A nanobody against the chaperone NapD

The nanobody covers a surface of NapD, a chaperone from Alphaproteobacteria, that is built around a stretch of strand. This stretch offers exposed backbone, a glutamate, a histidine and a glutamine. A helix flanks it, and the target's C-terminal tail lies against the nanobody's framework. All structures and binding effects described here are computed, and none has been measured.

Target sequence: MLNICGCLVHTMPEMTDSVIAAINEIEGGEVHAQEDGRIVVTVEDTETQRASEQIMDMHQIPGVLTVTLTYHHFEEMGASAPNLDQPTH

Starting nanobody: QVQLVESGGGMVQPGGSLRLSCAASGFKLSHYSMSWVRRAPGKGPEWVSYISSGGRRILYADSVKGRFTISRDNAKNTLYLQMNSLKPEDTALYYCAREGILPSSPHYWGQGTQVTVSS

Modelled complex:
């Protein structure tokens, strides 16, 4: 069903574009955001690979320094919009 | 520099349609999940819709499901919101927002485009 894992891929910042391209080749992987060599990726099980296997493949991408399992809260609470922080800035 | 510019707003009668665009510059849209957020007069921000970087996951607020459609064209670095069957309660300033790497990190916002639904 919905086995969605989040992971943080650390890469050399100059390798970001090539690492994202390689992540896009991973069937269940999708980039959520990136900044300064940090790439947040969501990973789902597929018919041929579990999310964990796909995460292990990310370690092999040239330029990747680390891959750390994380969580991201994208769940829509009661289908309501997420409340944003107080706009004080 | 990162910039988001919303356009396509205007004044329409109830039941009408509008298509909003969000032109991104200074970054590759394809590297980010994106959202539309709106702010009605005298109210706080309300999340409207979300689309993942490749378009595989799309979410809508209940108040707009079946009427609004989010889409993206990563080659043109542009996000869209098709709004059909507009209602007076959809009147708001609409912003596109770039998601950050952390749930609490700052979102980048455009200046907004005004949508007004009135008879």
């Amino acid at each position: 069903m919905l086995n969605i894992c989040g992971c943080l891929v650390h890469t050399m910042p100059e390798m970001t574009d090539s690492v994202i391209a390689a992540i896009n080749e991973i069937e269940g992987g999708e980039v959520h955001a990136q900044e300064d060599g940090r790439i947040v990726v969501t990973v789902e099980d597929t018919e041929t690979q579990r999310a964990s296997e796909q995460i292990m493949d990310m370690h092999q991408i040239p330029g990747v320094l680390t891959v750390t399992l994380t969580y991201h809260h994208f769940e829509e609470m009661g289908a309501s919009a997420p409340n944003l922080d107080q706009p004080t800035h | 520099q990162v910039q988001l510019v919303e356009s396509g707003g205007g004044m329409v009668q109830p039941g009408g349609s509008l298509r909003l665009s969000c032109a991104a510059s200074g970054f590759k849209l394809s590297h980010y999940s994106m959202s539309w957020v709106r702010r009605a007069p005298g109210k706080g921000p309300e999340w409207v819709s979300y689309i993942s970087s490749g378009g595989r996951r799309i979410l809508y607020a209940d108040s707009v499901k079946g009427r609004f459609t989010i889409s993206r064209d990563n080659a043109k670095n542009t996000l869209y919101l098709q709004m059909n069957s507009l209602k007076p309660e959809d009147t708001a300033l609409y912003y596109c927002a770039r998601e950050g790497i952390l749930p609490s990190s700052p979102h980048y916002w455009g200046q907004g485009t005004q949508v007004t639904v009135s008879s």

Residues are numbered sequentially along each chain, not by an antibody scheme. At the start, CDR1 reaches target D17, I20 and H32 through Q34, CDR2 gathers around target E30, and CDR3 covers target H32 through E35 along with R38 and V40. Each variant is made from the baseline, the best design so far, and judged against it.

1. Y32->H edits a CDR1 tyrosine that rests against target A33 and Q34 and hydrogen bonds to the backbone of Q34. This is expected to hurt binding greatly, and the baseline stays. The variant cannot be placed reliably on the target, so its contacts are unknown. Histidine is shorter and probably cannot both cover this patch and reach the backbone.

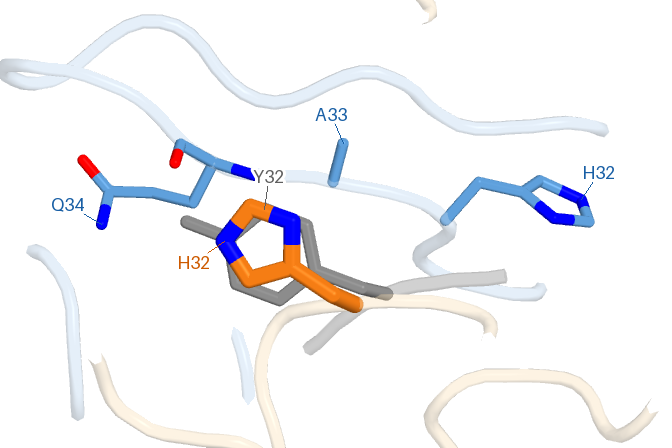
Binder Y32->H beside target H32, A33 and Q34, with the old side chain in gray, the new one in orange and target residues in blue. Throughout, dashed lines are the polar contacts of just the one model drawn; the discussion ignores those that don't recur across predictions.

2. R56->K and I101->L are made together. Binder R56 lies against target E30 and hydrogen bonds to the backbone of E27 and G29, while binder I101 nestles among target A33, Q34, E35, R38 and V40. The pair is expected to hurt and is dropped. No dependable binding pose emerges. Leucine's different branching may fit the isoleucine site poorly, but either edit could be responsible.

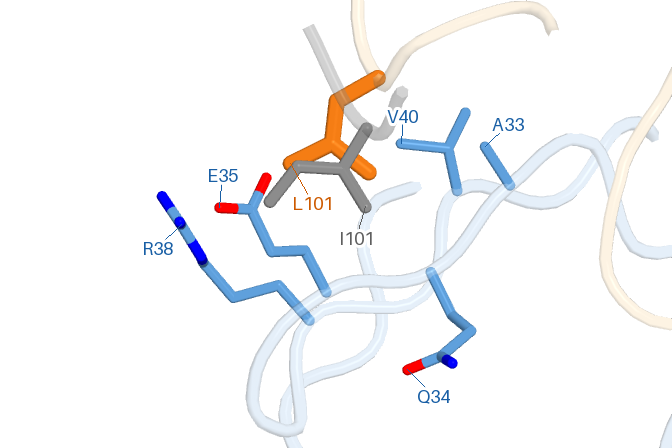
Binder I101->L with target A33, Q34, E35, R38 and V40.

3. K28->Y replaces a CDR1 lysine that forms a salt bridge with target D17, and Y50->G replaces a CDR2 tyrosine that grazes target H32. Together they are expected to hurt badly, and neither is kept. The modelled complex is too uncertain to read. Loss of the charge pair and a gap where the aromatic ring sat are both plausible causes.

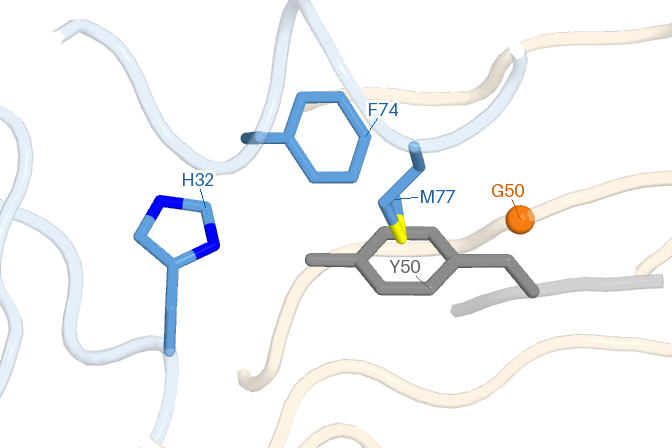
Binder Y50->G with target H32, F74 and M77.

4. E99->S and P106->Y both fall in CDR3, where E99 leans on target H32 and P106 has no consistent partner. This variant is expected to help, and it becomes the baseline. Binder S99 keeps the histidine contact, and Y106 settles against target P82. Elsewhere, binder R39, P45 and P103 gain contacts with target L84, A81 and Y71, respectively. Aromatic rings stack well with proline, and serine may be cheaper to bury than a charged glutamate, though the two effects cannot be separated.

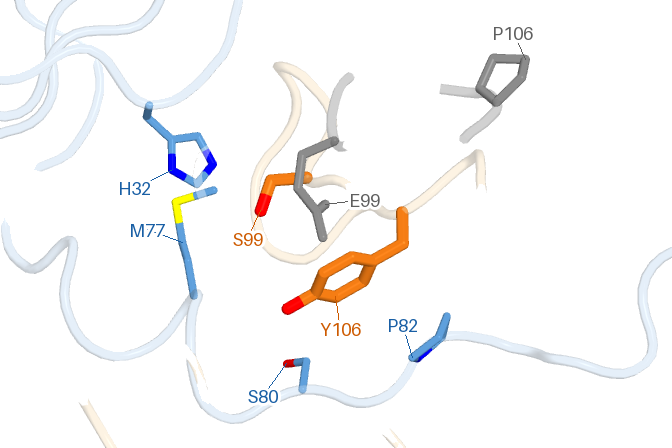
Binder E99->S and P106->Y with target H32, M77, S80 and P82.

5. H31->F, S33->H, R56->L and I101->V span all three CDRs. Binder H31 touches target I20 and hydrogen bonds to Q34, and binder S33 bonds to target H32, partly backbone to backbone. Binder R56 now also makes a salt bridge with target E30, and I101 fills its site by target V40. The combination is expected to hurt severely and is set aside. It yields no trustworthy pose, perhaps because it removes polar partners while crowding target H32.

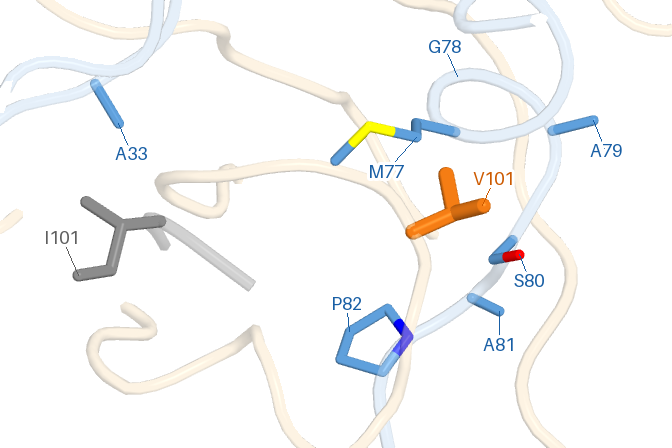
Binder I101->V, with the variant overlaid on the baseline's pose, shown with target A33 and M77 through P82.

6. I101->Y and P103->V change the CDR3 isoleucine beside target A33 and V40 and the proline that meets target Y71 and M77. They are expected to hurt by a wide margin, leaving the baseline unchanged. The binder's placement is uncertain. Tyrosine may be too large for the isoleucine site, and losing proline may loosen the loop.

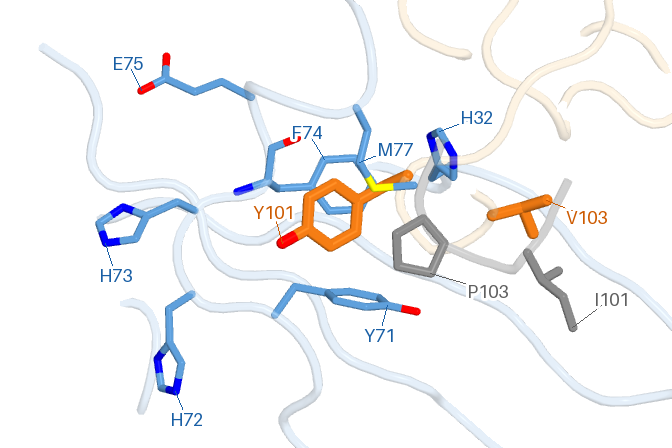
Binder I101->Y and P103->V, overlaid on the baseline's pose, with target H32, Y71, F74 and M77 among the residues drawn.

7. This variant combines Y32->H, R56->K, S99->E and L102->S. Binder Y32 contacts target A33 and Q34, binder R56 engages target E30 and nearby backbone, binder S99 meets target H32, and binder L102 brushes target Y71 and M77. The set is expected to hurt greatly and is discarded. No reliable contacts can be read. Y32->H was damaging alone in variant 1 and may be enough to explain this result, so little follows about the other edits.

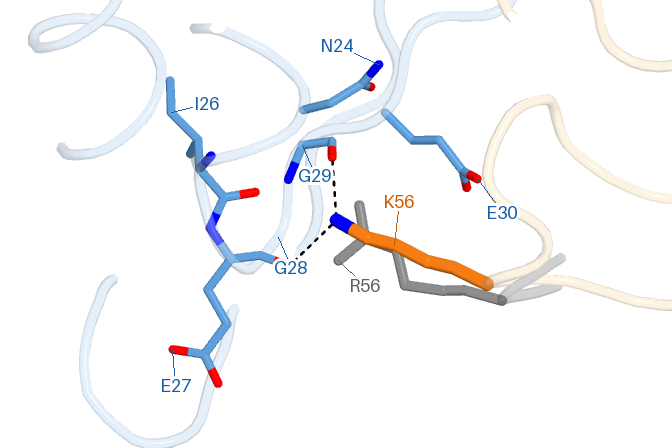
Binder R56->K with target N24 and I26 through E30.

8. Y32->Q puts a flexible amide in place of the ring that covers target A33 and Q34 and bonds to the Q34 backbone. The edit is expected to hurt a great deal, so tyrosine stays. Glutamine retains only the contact with target A33. Binder H31 also loses target Q34, and binder P103 loses target Y71, although binder Y50 and Y106 gain contacts with target F74 and S80, respectively. The tyrosine probably both grips the strand and helps position its CDR1 neighbour.

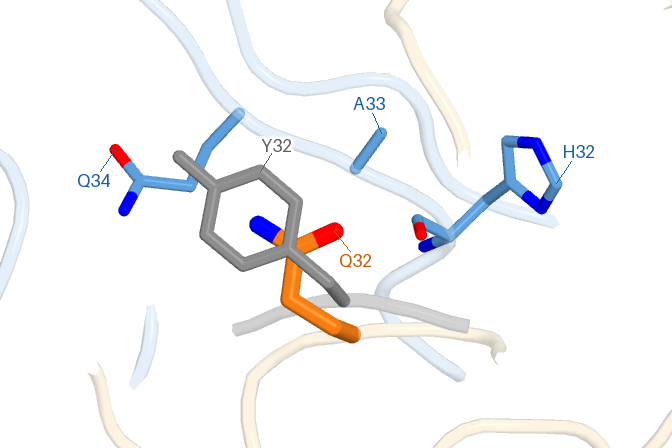
Binder Y32->Q with target H32, A33 and Q34.

9. Y50->V, S99->T, I101->F and P103->Y come as a group. In the baseline, Y50 rests on target G78, S99 on target H32, I101 on the patch around target V40, and P103 on target Y71 and M77. These edits are expected to hurt heavily and are not carried forward. The prediction settles on no clear pose. Added aromatic bulk in CDR3 could obstruct the fit, but no single edit can be blamed.

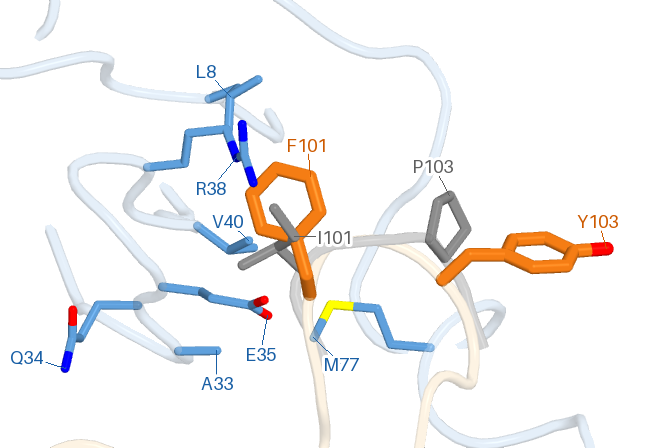
Binder I101->F and P103->Y with target L8, A33, Q34, E35, R38, V40 and M77.

10. G54->I adds a side chain to a CDR2 position whose backbone hydrogen bonds to target E30. It is expected to help and joins the baseline. Isoleucine preserves that bond and lies against target N24 and E30. Binder S53 gains a backbone bond to target E30, while binder R56 loses its salt bridge there and bonds to the backbone of target N24. The likely benefit is that isoleucine covers surface between helix and strand that glycine left open.

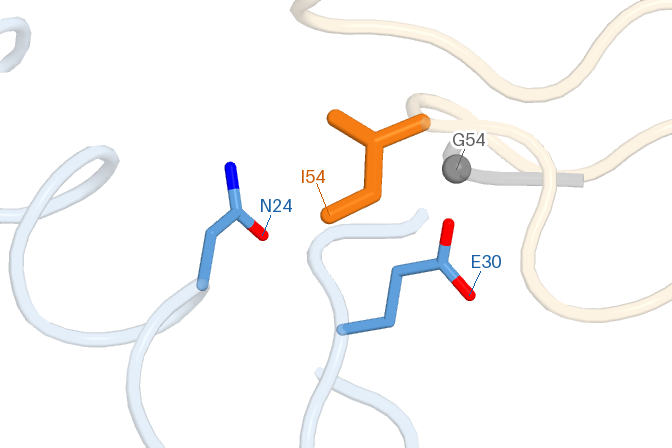
Binder G54->I with target N24 and E30.

11. R56->Y, R57->V and L59->Y in CDR2 accompany I101->R in CDR3. Binder R56 touches target E30 and bonds to the backbone of N24 and G29, and binder R57 meets target I4 and forms a salt bridge with E44. Binder L59 skims target M77, and I101 sits on target A33, Q34 and V40. The variant is expected to hurt sharply and is dropped. Its pose is unresolved. Possible causes include lost polar contacts in CDR2 and a positive charge placed in a partly nonpolar site near target R38.

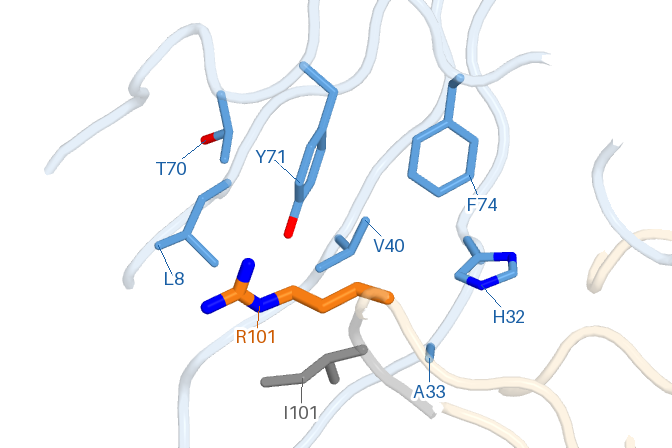
Binder I101->R, overlaid on the baseline's pose, with target L8, H32, A33, V40, T70, Y71 and F74.

12. The edits are S33->A, R56->K, G100->S and S104->G. Binder S33 and the backbone of G100 hydrogen bond to target H32, binder R56 bonds to the backbone of target N24 and G29, and binder S104 only grazes target E76 and S80. This set is expected to help, and all of it enters the baseline. Binder A33 keeps the backbone pairing with target H32, while S100 makes only light contact nearby. Binder K56 bonds to the backbone of target E27 and G29 and, through its own backbone, to E30. The backbone of binder G104 now bonds to target S80. Glycine may let CDR3 turn toward the tail, but the gain belongs to the group.

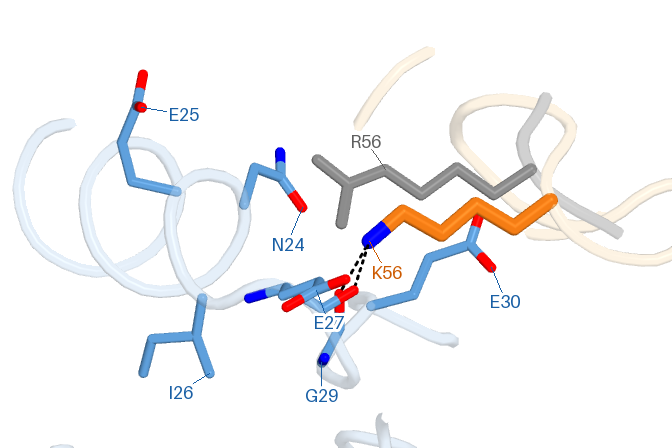
Binder R56->K with target N24, E25, I26, E27, G29 and E30.

13. H107->D alters a CDR3 residue in faint contact with target T88 and H89. It is expected to make little difference and is not adopted. The aspartate lies near the like charge of target E35, and binder P103 loses target Y71. Meanwhile, binder V37 and Y106 reach target A81, and Y106 bonds to the backbone of target S80. These gains and losses may cancel.

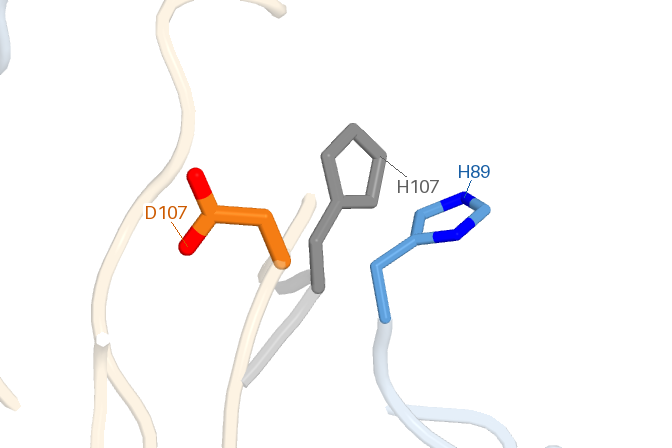
Binder H107->D with target H89.

14. S105->T adds a methyl group to a CDR3 residue with no lasting target contact. Predicted binding is essentially unchanged, and the baseline stands. Threonine finds no partner either, which probably explains the indifference.

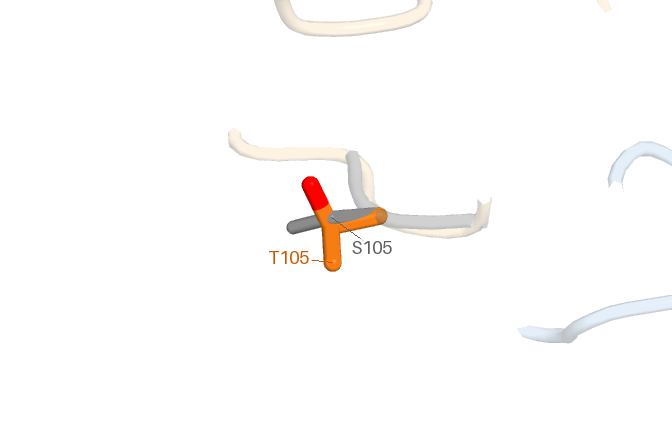
Binder S105->T, with no target residue near enough to draw.

15. L29->F in CDR1 is paired with S105->T, and neither original residue consistently touches the target. The pair is expected to hurt and is left out. The new side chains also stay clear of the target, but binder R39 loses target L84 and binder P103 loses target Y71 and F74, despite gains around target N24, E30 and H32. Since S105->T alone is neutral, L29->F is the likely cause. A larger ring may disturb the packing beneath CDR1, though the contacts do not establish this.

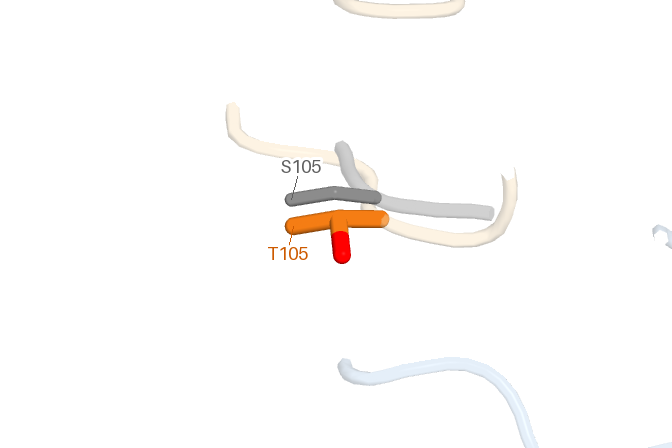
Binder S105->T in the paired variant, with no target residue within drawing range.

16. I58->T in CDR2 and L102->D in CDR3 put polar side chains at positions that lack stable target contacts in this baseline. They are expected neither to help nor to hurt appreciably, so the baseline remains. Both positions stay out of contact, which may be why they tolerate the change. Binder R57 gains a salt bridge with target E30 and a contact with E44, without evident benefit.

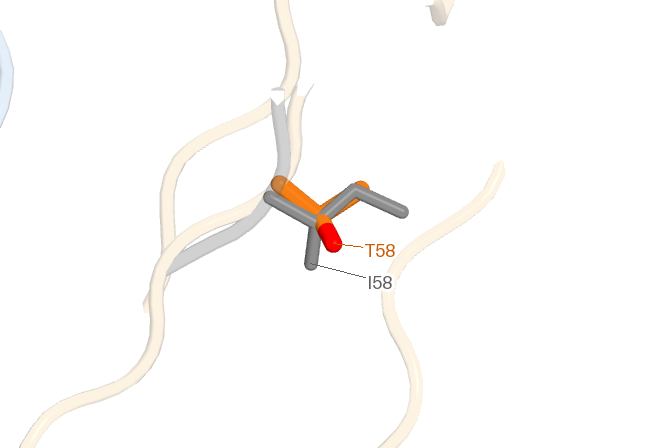
Binder I58->T, with no target residue close enough to appear.

17. H31->Q, Y32->L, I54->Y and Y108->L are combined. Binder H31 and Y32 both hydrogen bond to target Q34 and between them cover I20 and A33. Binder I54 lies on target N24 and E30, and binder Y108 touches target H89 and bonds to its backbone. The variant is expected to hurt greatly and is not kept. Binder Q31 bonds to target D17 and Q34, Y54 still meets target N24, and L108 shifts to target T88. Binder L32 hardly reaches the strand, and P103 loses target Y71 and F74. Losing binder Y32 is a likely contributor, given variants 1 and 8, but is not isolated here.

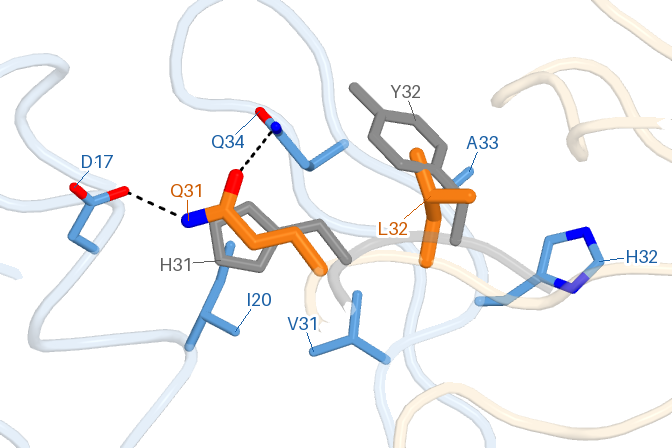
Binder H31->Q and Y32->L with target D17, I20 and V31 through Q34.

The best design overall is variant 12, which carries S33->A, G54->I, R56->K, E99->S, G100->S, S104->G and P106->Y. It is predicted to bind far better than the starting nanobody, and its interface is modelled with confidence.

Final nanobody: QVQLVESGGGMVQPGGSLRLSCAASGFKLSHYAMSWVRRAPGKGPEWVSYISSIGKRILYADSVKGRFTISRDNAKNTLYLQMNSLKPEDTALYYCARSSILPGSYHYWGQGTQVTVSS

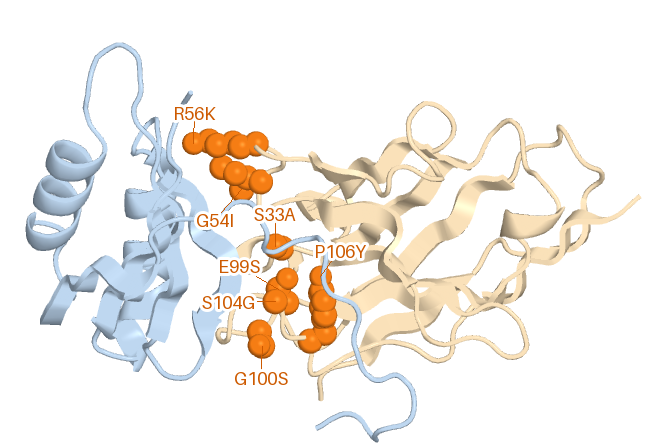
The whole final complex, with the target in pale blue, the binder in pale orange and the side chains that differ from the start as orange spheres.

The predictions favor a binder that holds the target strand from E30 to Q34 through hydrogen bonds and closely fitted side chains. The clearest preference is tyrosine at binder position 32, covering target A33 and bonding to Q34, with binder H31 alongside and K28 paired with target D17. Binder position 33 pairs with the backbone of target H32, and alanine suffices there. Around target E30, the favored CDR2 supplies backbone hydrogen bonds, isoleucine at 54 against target N24, and a long basic residue at 56. Lysine at 56 appears in both better and worse variants, so its advantage over arginine is unproven.

In CDR3, the favored design has serine at 99, isoleucine at 101 by target V40, and proline at 103 against target Y71 and F74. Binder G104, Y106 and Y108 hold the target's tail, together with framework residues including R39, W47 and W109. Most of these preferences rest on grouped edits or on contacts alone. Binder positions 58, 102, 105 and 107 tolerate the edits tried without gaining from them.

The predictions argue against replacing binder Y32 and, less directly, against enlarging L29. They also counsel keeping I101: every variant with leucine, valine, tyrosine, phenylalanine or arginine there is expected to hurt, although each carries other edits too.